Swapping side chains on a nanobody against acylphosphatase

The target, a Ruminococcus acylphosphatase: MLTKRKTIRRAYRFYGRVQAVGFRWQARTAAQHYGATGWVRNEYDDSVSMEIQATADVIDEVIAAIRRGTYIRIDRMEVRELATDPEERGFRVRY

The starting nanobody: QVQLVESGGGLVQAGGSLRLSCAASGSLSGIKKMGWYRQAPGKQRELVAAIYAGGILVYADSVKGRFTLSRDNAKNTVYLQMNSLKPEDTAVYYCNVKLAQDYWGQGTQVTVSS

In silico complex, binder last:
């Protein structure tokens, strides 16, 4: 195996029916459950921004958990790789 | 148990186009995500484009508007149409299929000359 599981950090932008539908609460709850760190914020254009730091598998589990939200509909996402922040603790809603 | 066959890479001039294909075969029940990653020398592997079960598309910011991912469900094949290619897109492109674990193709080289 050429790579190990390692902590990575990603920025996501979510588009769809993602504001006022419990997205941020679902994201925080899932991230805390799986031990991911980062933050989530509503944007002025009705999208949601998230930075999340965990292994790639954990990030996928958090996204899957968000998608299970009853009123959440994600139509598309954009992603960017970020440098990790090893001092980061917790997952927060930002405003 | 899962085999991935990539094709379509090569050498192209800046501004040009390529279309990558990845055909999946084997035990394909429960695919969660299919798509493409790339790795340039000295850089970590990065997600380029993927489609999640249910049809949600994700694109890297760096390729948004230039690359289009599509899927032929009958053939279990994903395509990456790569337009307006830049030297910065030079990398080995890997097909990825995620079930319980990730499966990877062997990689196909894309080289964009100026």
């Amino acid at each position: 195996m050429l790579t190990k599981r390692k902590t990575i950090r990603r920025a996501y932008r979510f588009y769809g029916r993602v504001q006022a539908v419990g997205f941020r609460w679902q994201a925080r709850t899932a991230a805390q459950h799986y031990g991911a760190t980062g933050w989530v914020r509503n944007e002025y254009d009705d999208s949601v921004s998230m930075e999340i730091q965990a292994t790639a598998d954990v990030i996928d589990e958090v996204i899957a958990a968000i998608r299970r939200g009853t009123y959440i509909r994600i139509d598309r996402m954009e992603v960017r790789e970020l440098a990790t922040d090893p001092e980061e603790r917790g997952f927060r809603v930002r405003y | 148990q899962v085999q991935l066959v990539e094709s379509g890479g090569g050498l192209v001039q800046a501004g040009g186009s390529l279309r990558l294909s990845c055909a999946a075969s084997g035990s394909l029940s429960g695919i969660k995500k299919m798509g493409w990653y790339r790795q340039a020398p000295g850089k970590q592997r990065e997600l380029v484009a993927a489609i999640y079960a249910g049809g949600i598309l994700v694109y890297a910011d760096s390729v948004k508007g230039r690359f289009t991912l599509s899927r032929d469900n009958a053939k279990n094949t994903v395509y990456l149409q790569m337009n307006s290619l830049k030297p910065e897109d030079t990398a080995v492109y890997y097909c990825n299929v995620k079930l319980a674990q990730d499966y990877w193709g062997q990689g196909t080289q894309v080289t964009v000359s100026s």

At the site, the binder's CDR2 pairs backbone to backbone with a target strand carrying Met77 and Val79. Nearby, a target helix presents Asp57 and Asp60 toward CDR3, and Arg67 toward CDR2. Numbering runs sequentially along each chain, not by an antibody scheme. Every structure and outcome here is computed, not measured.

Q: True or false: Ala53Asp, in CDR2, boosts the binder's predicted affinity.

A: True. Position 53 keeps its backbone hydrogen bond to target Arg67, and the new carboxylate adds a salt bridge to it, the likely source of the gain. This becomes the running best.

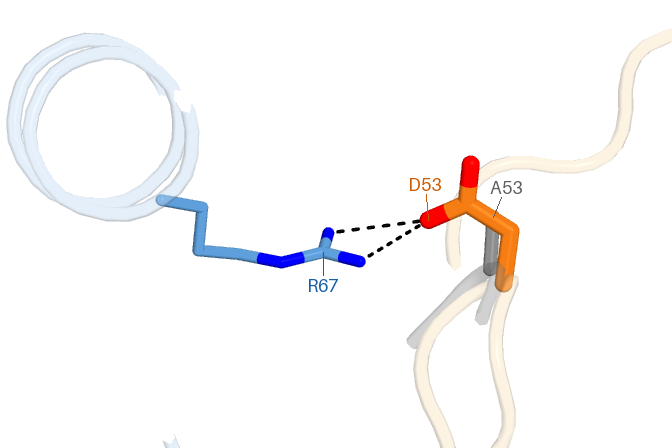
Ala53Asp beside target Arg67, with the old side chain gray, the new one orange and the target blue. The close-ups each come from a single predicted structure, whose polar contacts are dashed; the text goes by what most predictions agree on, which may be fewer bonds.

Q: Would I regret ordering Ile56Tyr/Val58Ile?

A: Probably; predicted binding gets far worse. Binder Ile56 rests against target Arg67, Ile74 and Met77, and binder Val58 against target Met77, Glu78 and Val79. The variant has no reliable pose, so crowding is only a guess.

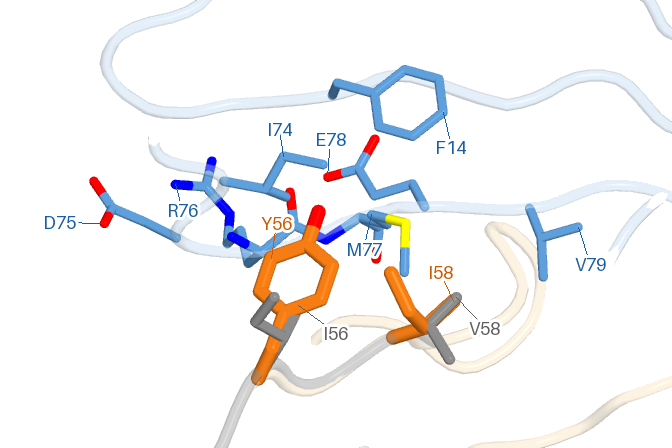
Ile56Tyr/Val58Ile overlaid on the earlier pose, along target Ile74 to Val79.

Q: Is predicted binding preserved, improved or reduced following Tyr52Gln?

A: Greatly reduced, and the binder cannot be placed with confidence. The tyrosine ring in CDR2 lies against target Ile63 and Met77, a greasy surface that probably suits polar glutamine poorly.

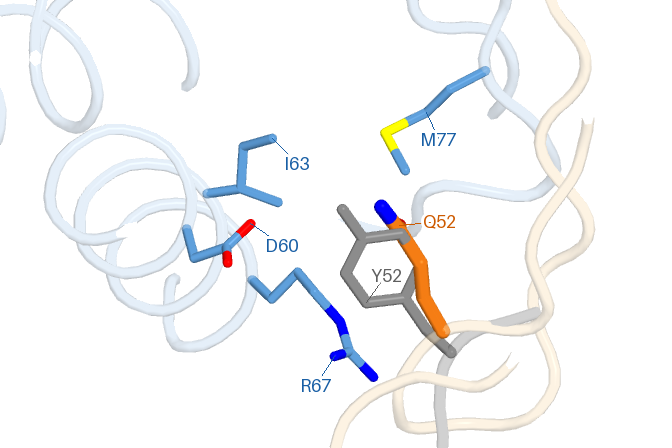
Tyr52Gln overlaid on the earlier pose, near target Ile63 and Met77.

Q: True or false: Asp102Tyr, in CDR3, raises modelled affinity.

A: False; it falls steeply. Binder Asp102 sits near target Asp57, so the swap removes a potential repulsion, yet no dependable complex emerges. The contacts don't explain this.

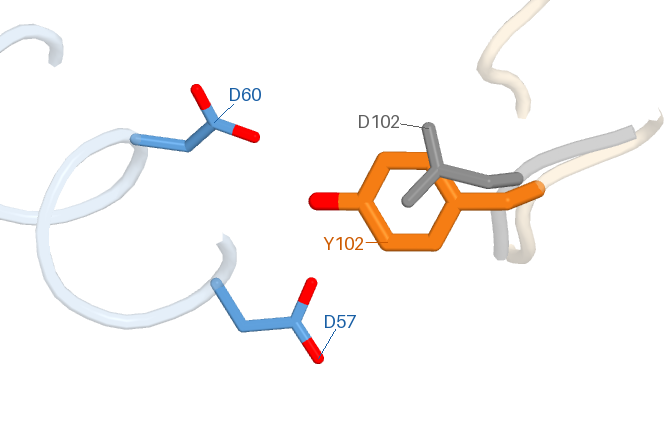
Asp102Tyr overlaid on the earlier pose, by target Asp57 and Asp60.

Q: Is Tyr52Phe/Asp102Tyr an order I'd regret?

A: Probably; computed binding is much weaker and the pose uncertain. Phenylalanine retains the ring that meets target Ile63 and Met77, but Asp102Tyr already fares badly alone, so the missing hydroxyl cannot be judged.

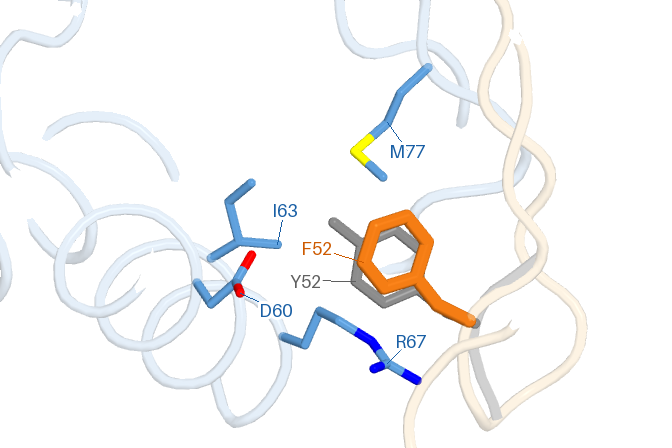
Tyr52Phe overlaid on the earlier pose, near target Ile63 and Met77.

Q: Does Lys33Ser/Val58Ala preserve, improve or reduce predicted binding?

A: It reduces it sharply. In CDR1, serine gives up lysine's salt bridge to target Asp60. Binder Ala58 still reaches target Met77 but not Glu78 or Val79, and binder Lys98 loses its bridge to target Asp57. Either swap could be responsible.

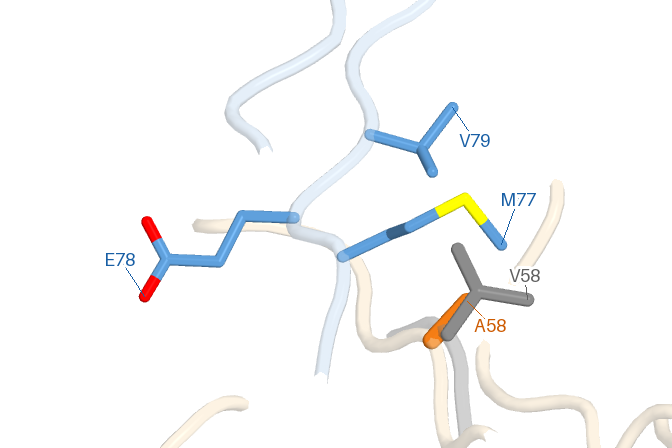
Val58Ala with target Met77, Glu78 and Val79.

Q: True or false: Tyr52Asp/Val58Ala increases expected affinity.

A: False; it plunges, leaving no trustworthy pose. Both swaps take nonpolar surface away from target Met77, a plausible cause.

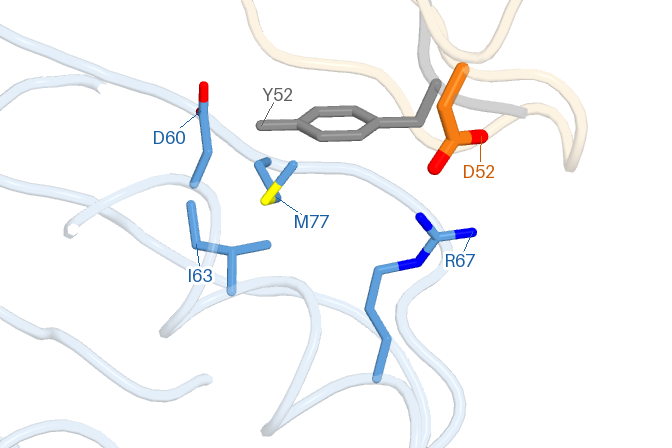
Tyr52Asp overlaid on the earlier pose, near target Asp60, Ile63 and Met77.

Q: Would I be sorry to order Ile56Arg/Tyr59Trp?

A: Probably; modelled binding is far poorer, with the placement unresolved. Arginine would bring positive charge near target Arg67, while tryptophan might disturb the backbone pairing of binder position 59 with target Met77 and Val79.

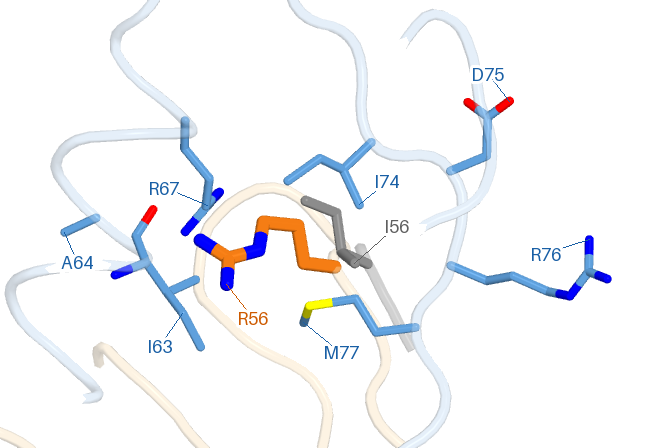
Ile56Arg overlaid on the earlier pose, among target Arg67, Ile74 and Met77.

Q: Is predicted binding preserved, improved or reduced following Lys33Ile/Asp102Tyr?

A: Improved. Binder Ile33 touches target Asp60 in place of the salt bridge. Binder Tyr102 lies against target Asp57 and hydrogen-bonds to Asp60 and the Ala56 backbone. Elsewhere, binder Tyr37 and Leu47 engage target Arg10, binder Lys98 switches its bridge from target Asp57 to Glu61, and binder Ile56 leaves target Met77.

Since Asp102Tyr alone fares badly, Lys33Ile makes the difference, perhaps by freeing target Asp60 for the tyrosine. Both swaps join Ala53Asp in the running best.

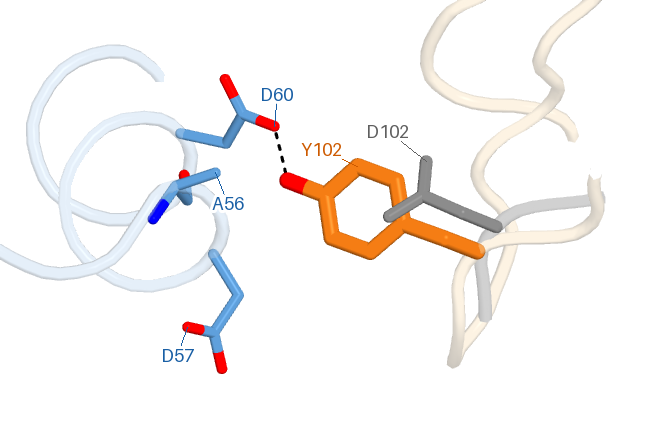
Asp102Tyr with target Ala56, Asp57 and Asp60.

Q: True or false: Asp53Tyr/Tyr102Phe strengthens computed binding.

A: False; it weakens greatly, and no convincing pose remains. The swaps remove the charge that pairs with target Arg67 and the hydroxyl available to target Ala56 and Asp60. Both losses may matter.

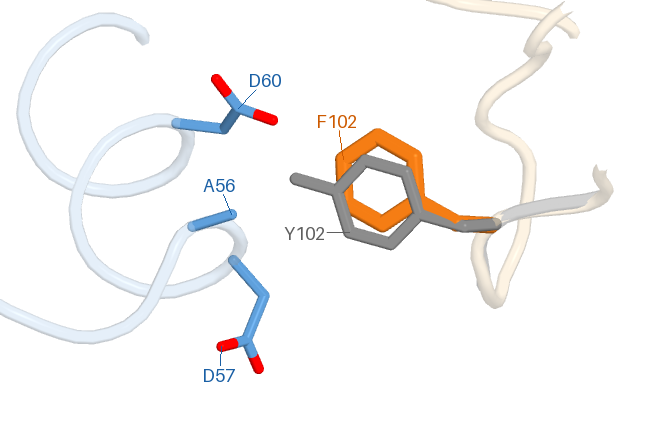
Tyr102Phe overlaid on the earlier pose, by target Ala56, Asp57 and Asp60.

Q: Would I regret ordering Ile56Thr/Tyr59Asp?

A: Probably; predicted binding gets much worse. Binder Thr56 leaves target Arg67 but touches Arg76 and Met77 and hydrogen-bonds to the Ile74 backbone. Binder Asp59 keeps the strand pairing, while binder Tyr37 loses its bond to target Arg10. These mixed changes don't readily explain so large a drop.

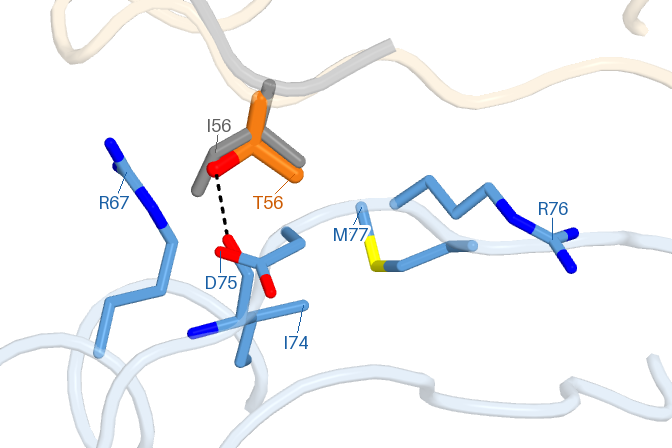
Ile56Thr with target Arg67, Ile74, Arg76 and Met77.

Q: Does Tyr52Arg preserve, improve or reduce modelled binding?

A: It reduces it severely, and the pose becomes doubtful. The tyrosine now contacts target Ile63, Arg67 and Met77, nonpolar and positive surroundings that probably disfavor another arginine.

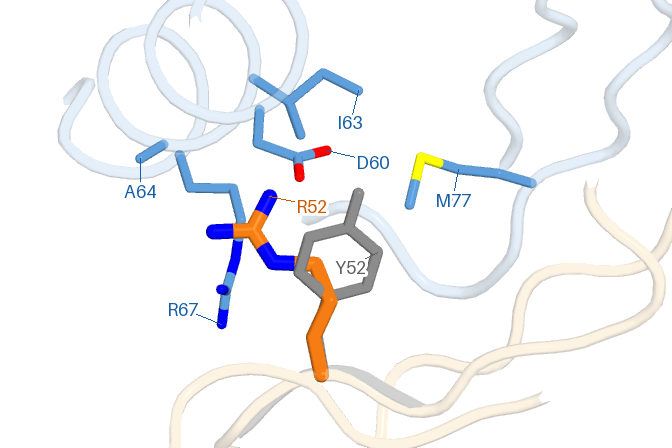
Tyr52Arg overlaid on the earlier pose, near target Ile63, Arg67 and Met77.

Q: True or false: Ile33Arg/Ile56Ala boosts predicted affinity.

A: False; it drops a long way. Arginine could in principle pair with target Asp60, while alanine offers target Arg67 and Ile74 less surface. Without a reliable structure, neither effect can be checked.

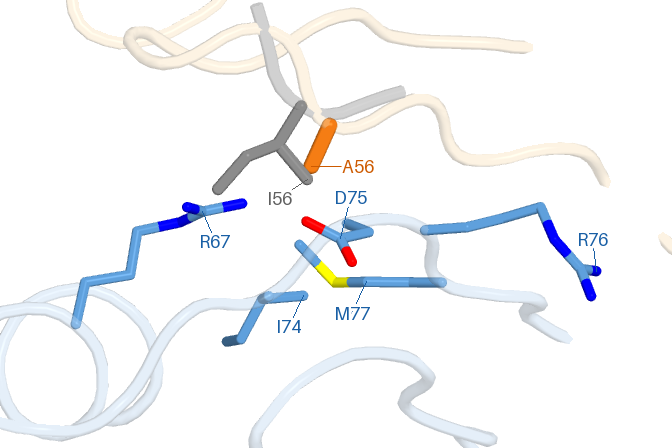
Ile56Ala with target Arg67, Ile74 and Met77.

Q: Is Tyr52Phe/Leu57Arg something I'd regret ordering?

A: Probably; expected binding gets worse. Binder Phe52 holds target Met77 but loses Ile63 and Arg67, which may be the cost. Binder Arg57 keeps the backbone bond to target Met77, and binder Lys98 shifts from target Glu61 to Asp60.

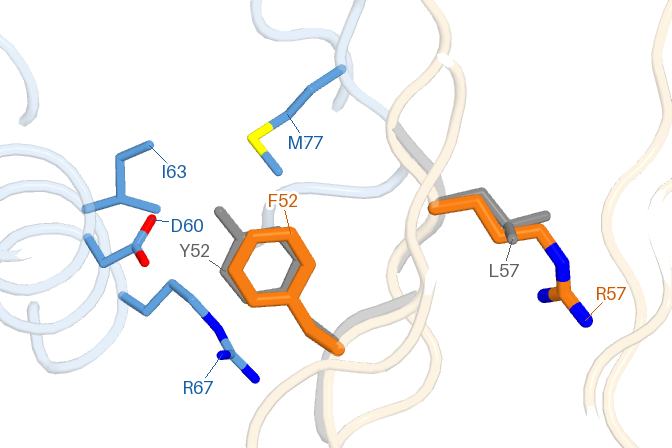
Tyr52Phe/Leu57Arg with target Ile63, Arg67 and Met77.

Q: Is predicted binding preserved, improved or reduced following Val58Leu/Tyr102Arg?

A: Improved. The longer binder Leu58 reaches target Tyr12 as well as Met77 and Val79. Binder Arg102 trades tyrosine's hydrogen bonds for salt bridges to target Asp57 and Asp60, and binder Lys98 leaves target Glu61 to join it. Binder Ile56 regains target Met77, though binder Tyr52 loses target Ile63.

Fuller packing and matched charges may both help, but this round cannot separate them. The running best takes both swaps.

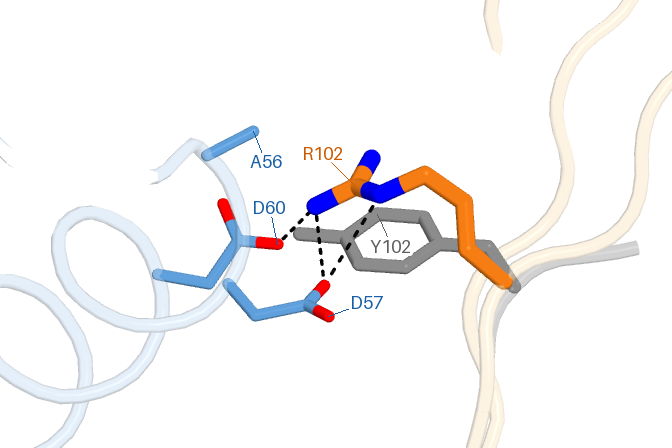
Tyr102Arg with target Ala56, Asp57 and Asp60.

Q: True or false: Leu57Trp/Leu58Ala raises computed affinity.

A: False; it falls heavily. Binder Trp57 maintains the backbone bond to target Met77, but alanine is too short for target Tyr12 and Val79, and binder Leu47 parts from target Arg10. Lost packing is a likely contributor.

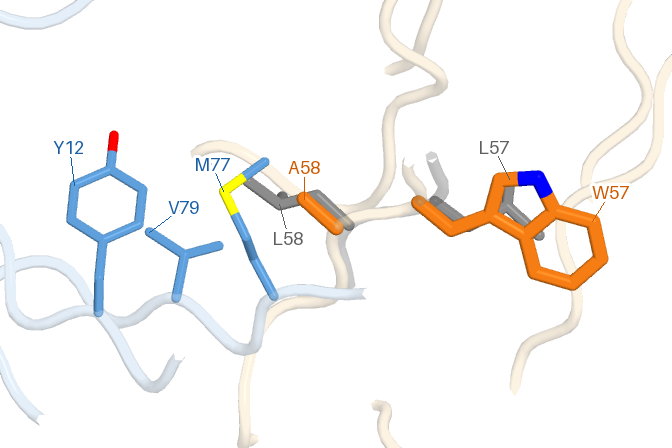
Leu57Trp/Leu58Ala with target Tyr12, Met77 and Val79.

Q: Would I be sorry to order Tyr52Phe/Tyr59Asn?

A: Probably; modelled binding is far weaker, although binder Asn59 preserves the strand pairing. Binder Phe52 loses target Arg67, binder Ile56 slips off target Met77, and binder Lys64 approaches the like-charged target Arg76. Neither swap can be singled out.

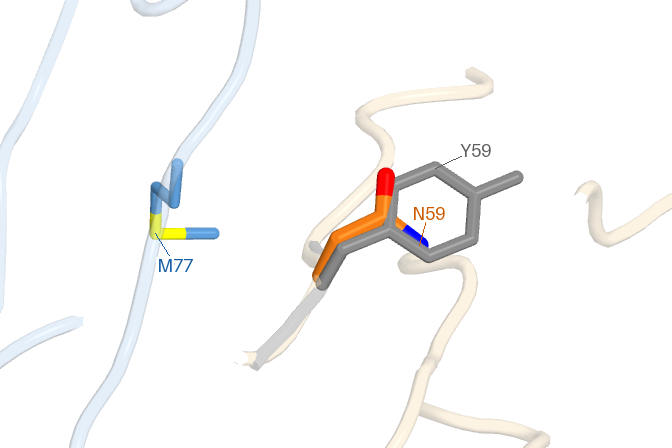
Tyr59Asn with target Met77.

Q: Does Asp53Ala/Leu58Ala preserve, improve or reduce predicted binding?

A: It reduces it greatly. Binder Ala53 keeps the backbone bond to target Arg67 but forfeits the salt bridge, undoing the first round. Binder Ala58 again misses target Tyr12 and Val79. Both losses probably count.

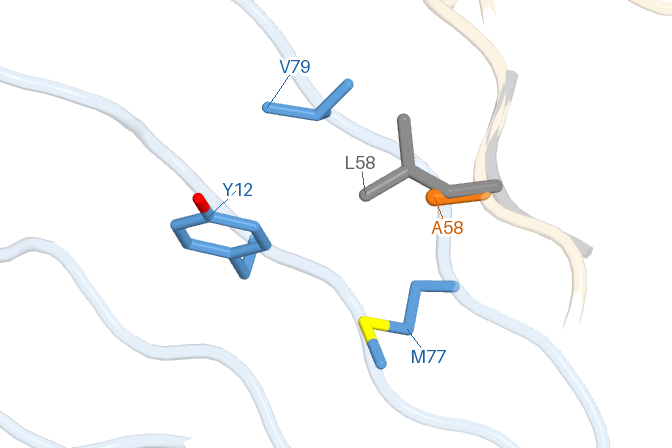
Leu58Ala with target Tyr12, Met77 and Val79.

The overall best carries Lys33Ile/Ala53Asp/Val58Leu/Asp102Arg. It has a confidently modelled interface and is predicted to bind far better than the start.

Its sequence: QVQLVESGGGLVQAGGSLRLSCAASGSLSGIKIMGWYRQAPGKQRELVAAIYDGGILLYADSVKGRFTLSRDNAKNTVYLQMNSLKPEDTAVYYCNVKLAQRYWGQGTQVTVSS

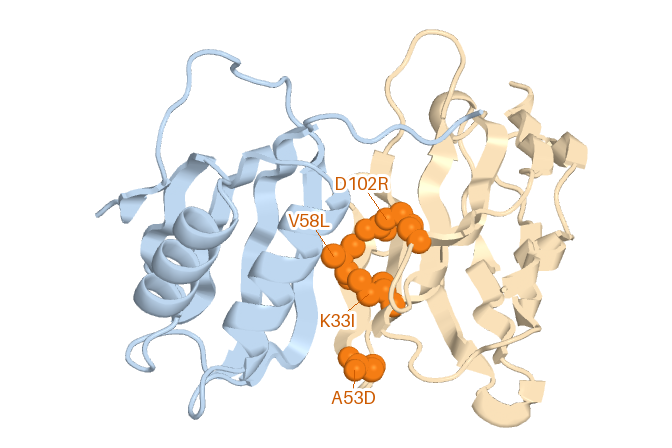
The final complex, target pale blue and binder pale orange, with side chains that differ from the start as orange spheres.

So what does this target want? The predictions favor backbone pairing from binder positions 57, 59 and 61 to target Met77 and Val79, with binder Tyr52, Ile56 and Leu58 gathered around that methionine. Along the helix they favor opposite charges: binder Asp53 for target Arg67, and binder Lys98 and Arg102 for target Asp57 and Asp60. Binder positions 33 and 102 are best chosen together, since gains involving 102 appear only alongside Ile33.

The predictions disfavor glutamine or charged residues at binder position 52, and even phenylalanine there appears only in losing pairs. The same caution covers alanine at 58 and replacements for binder Ile56, Leu57 or Tyr59, though none is tested alone. Intact backbone pairing is not enough, as several variants keep it and still lose much of their predicted affinity.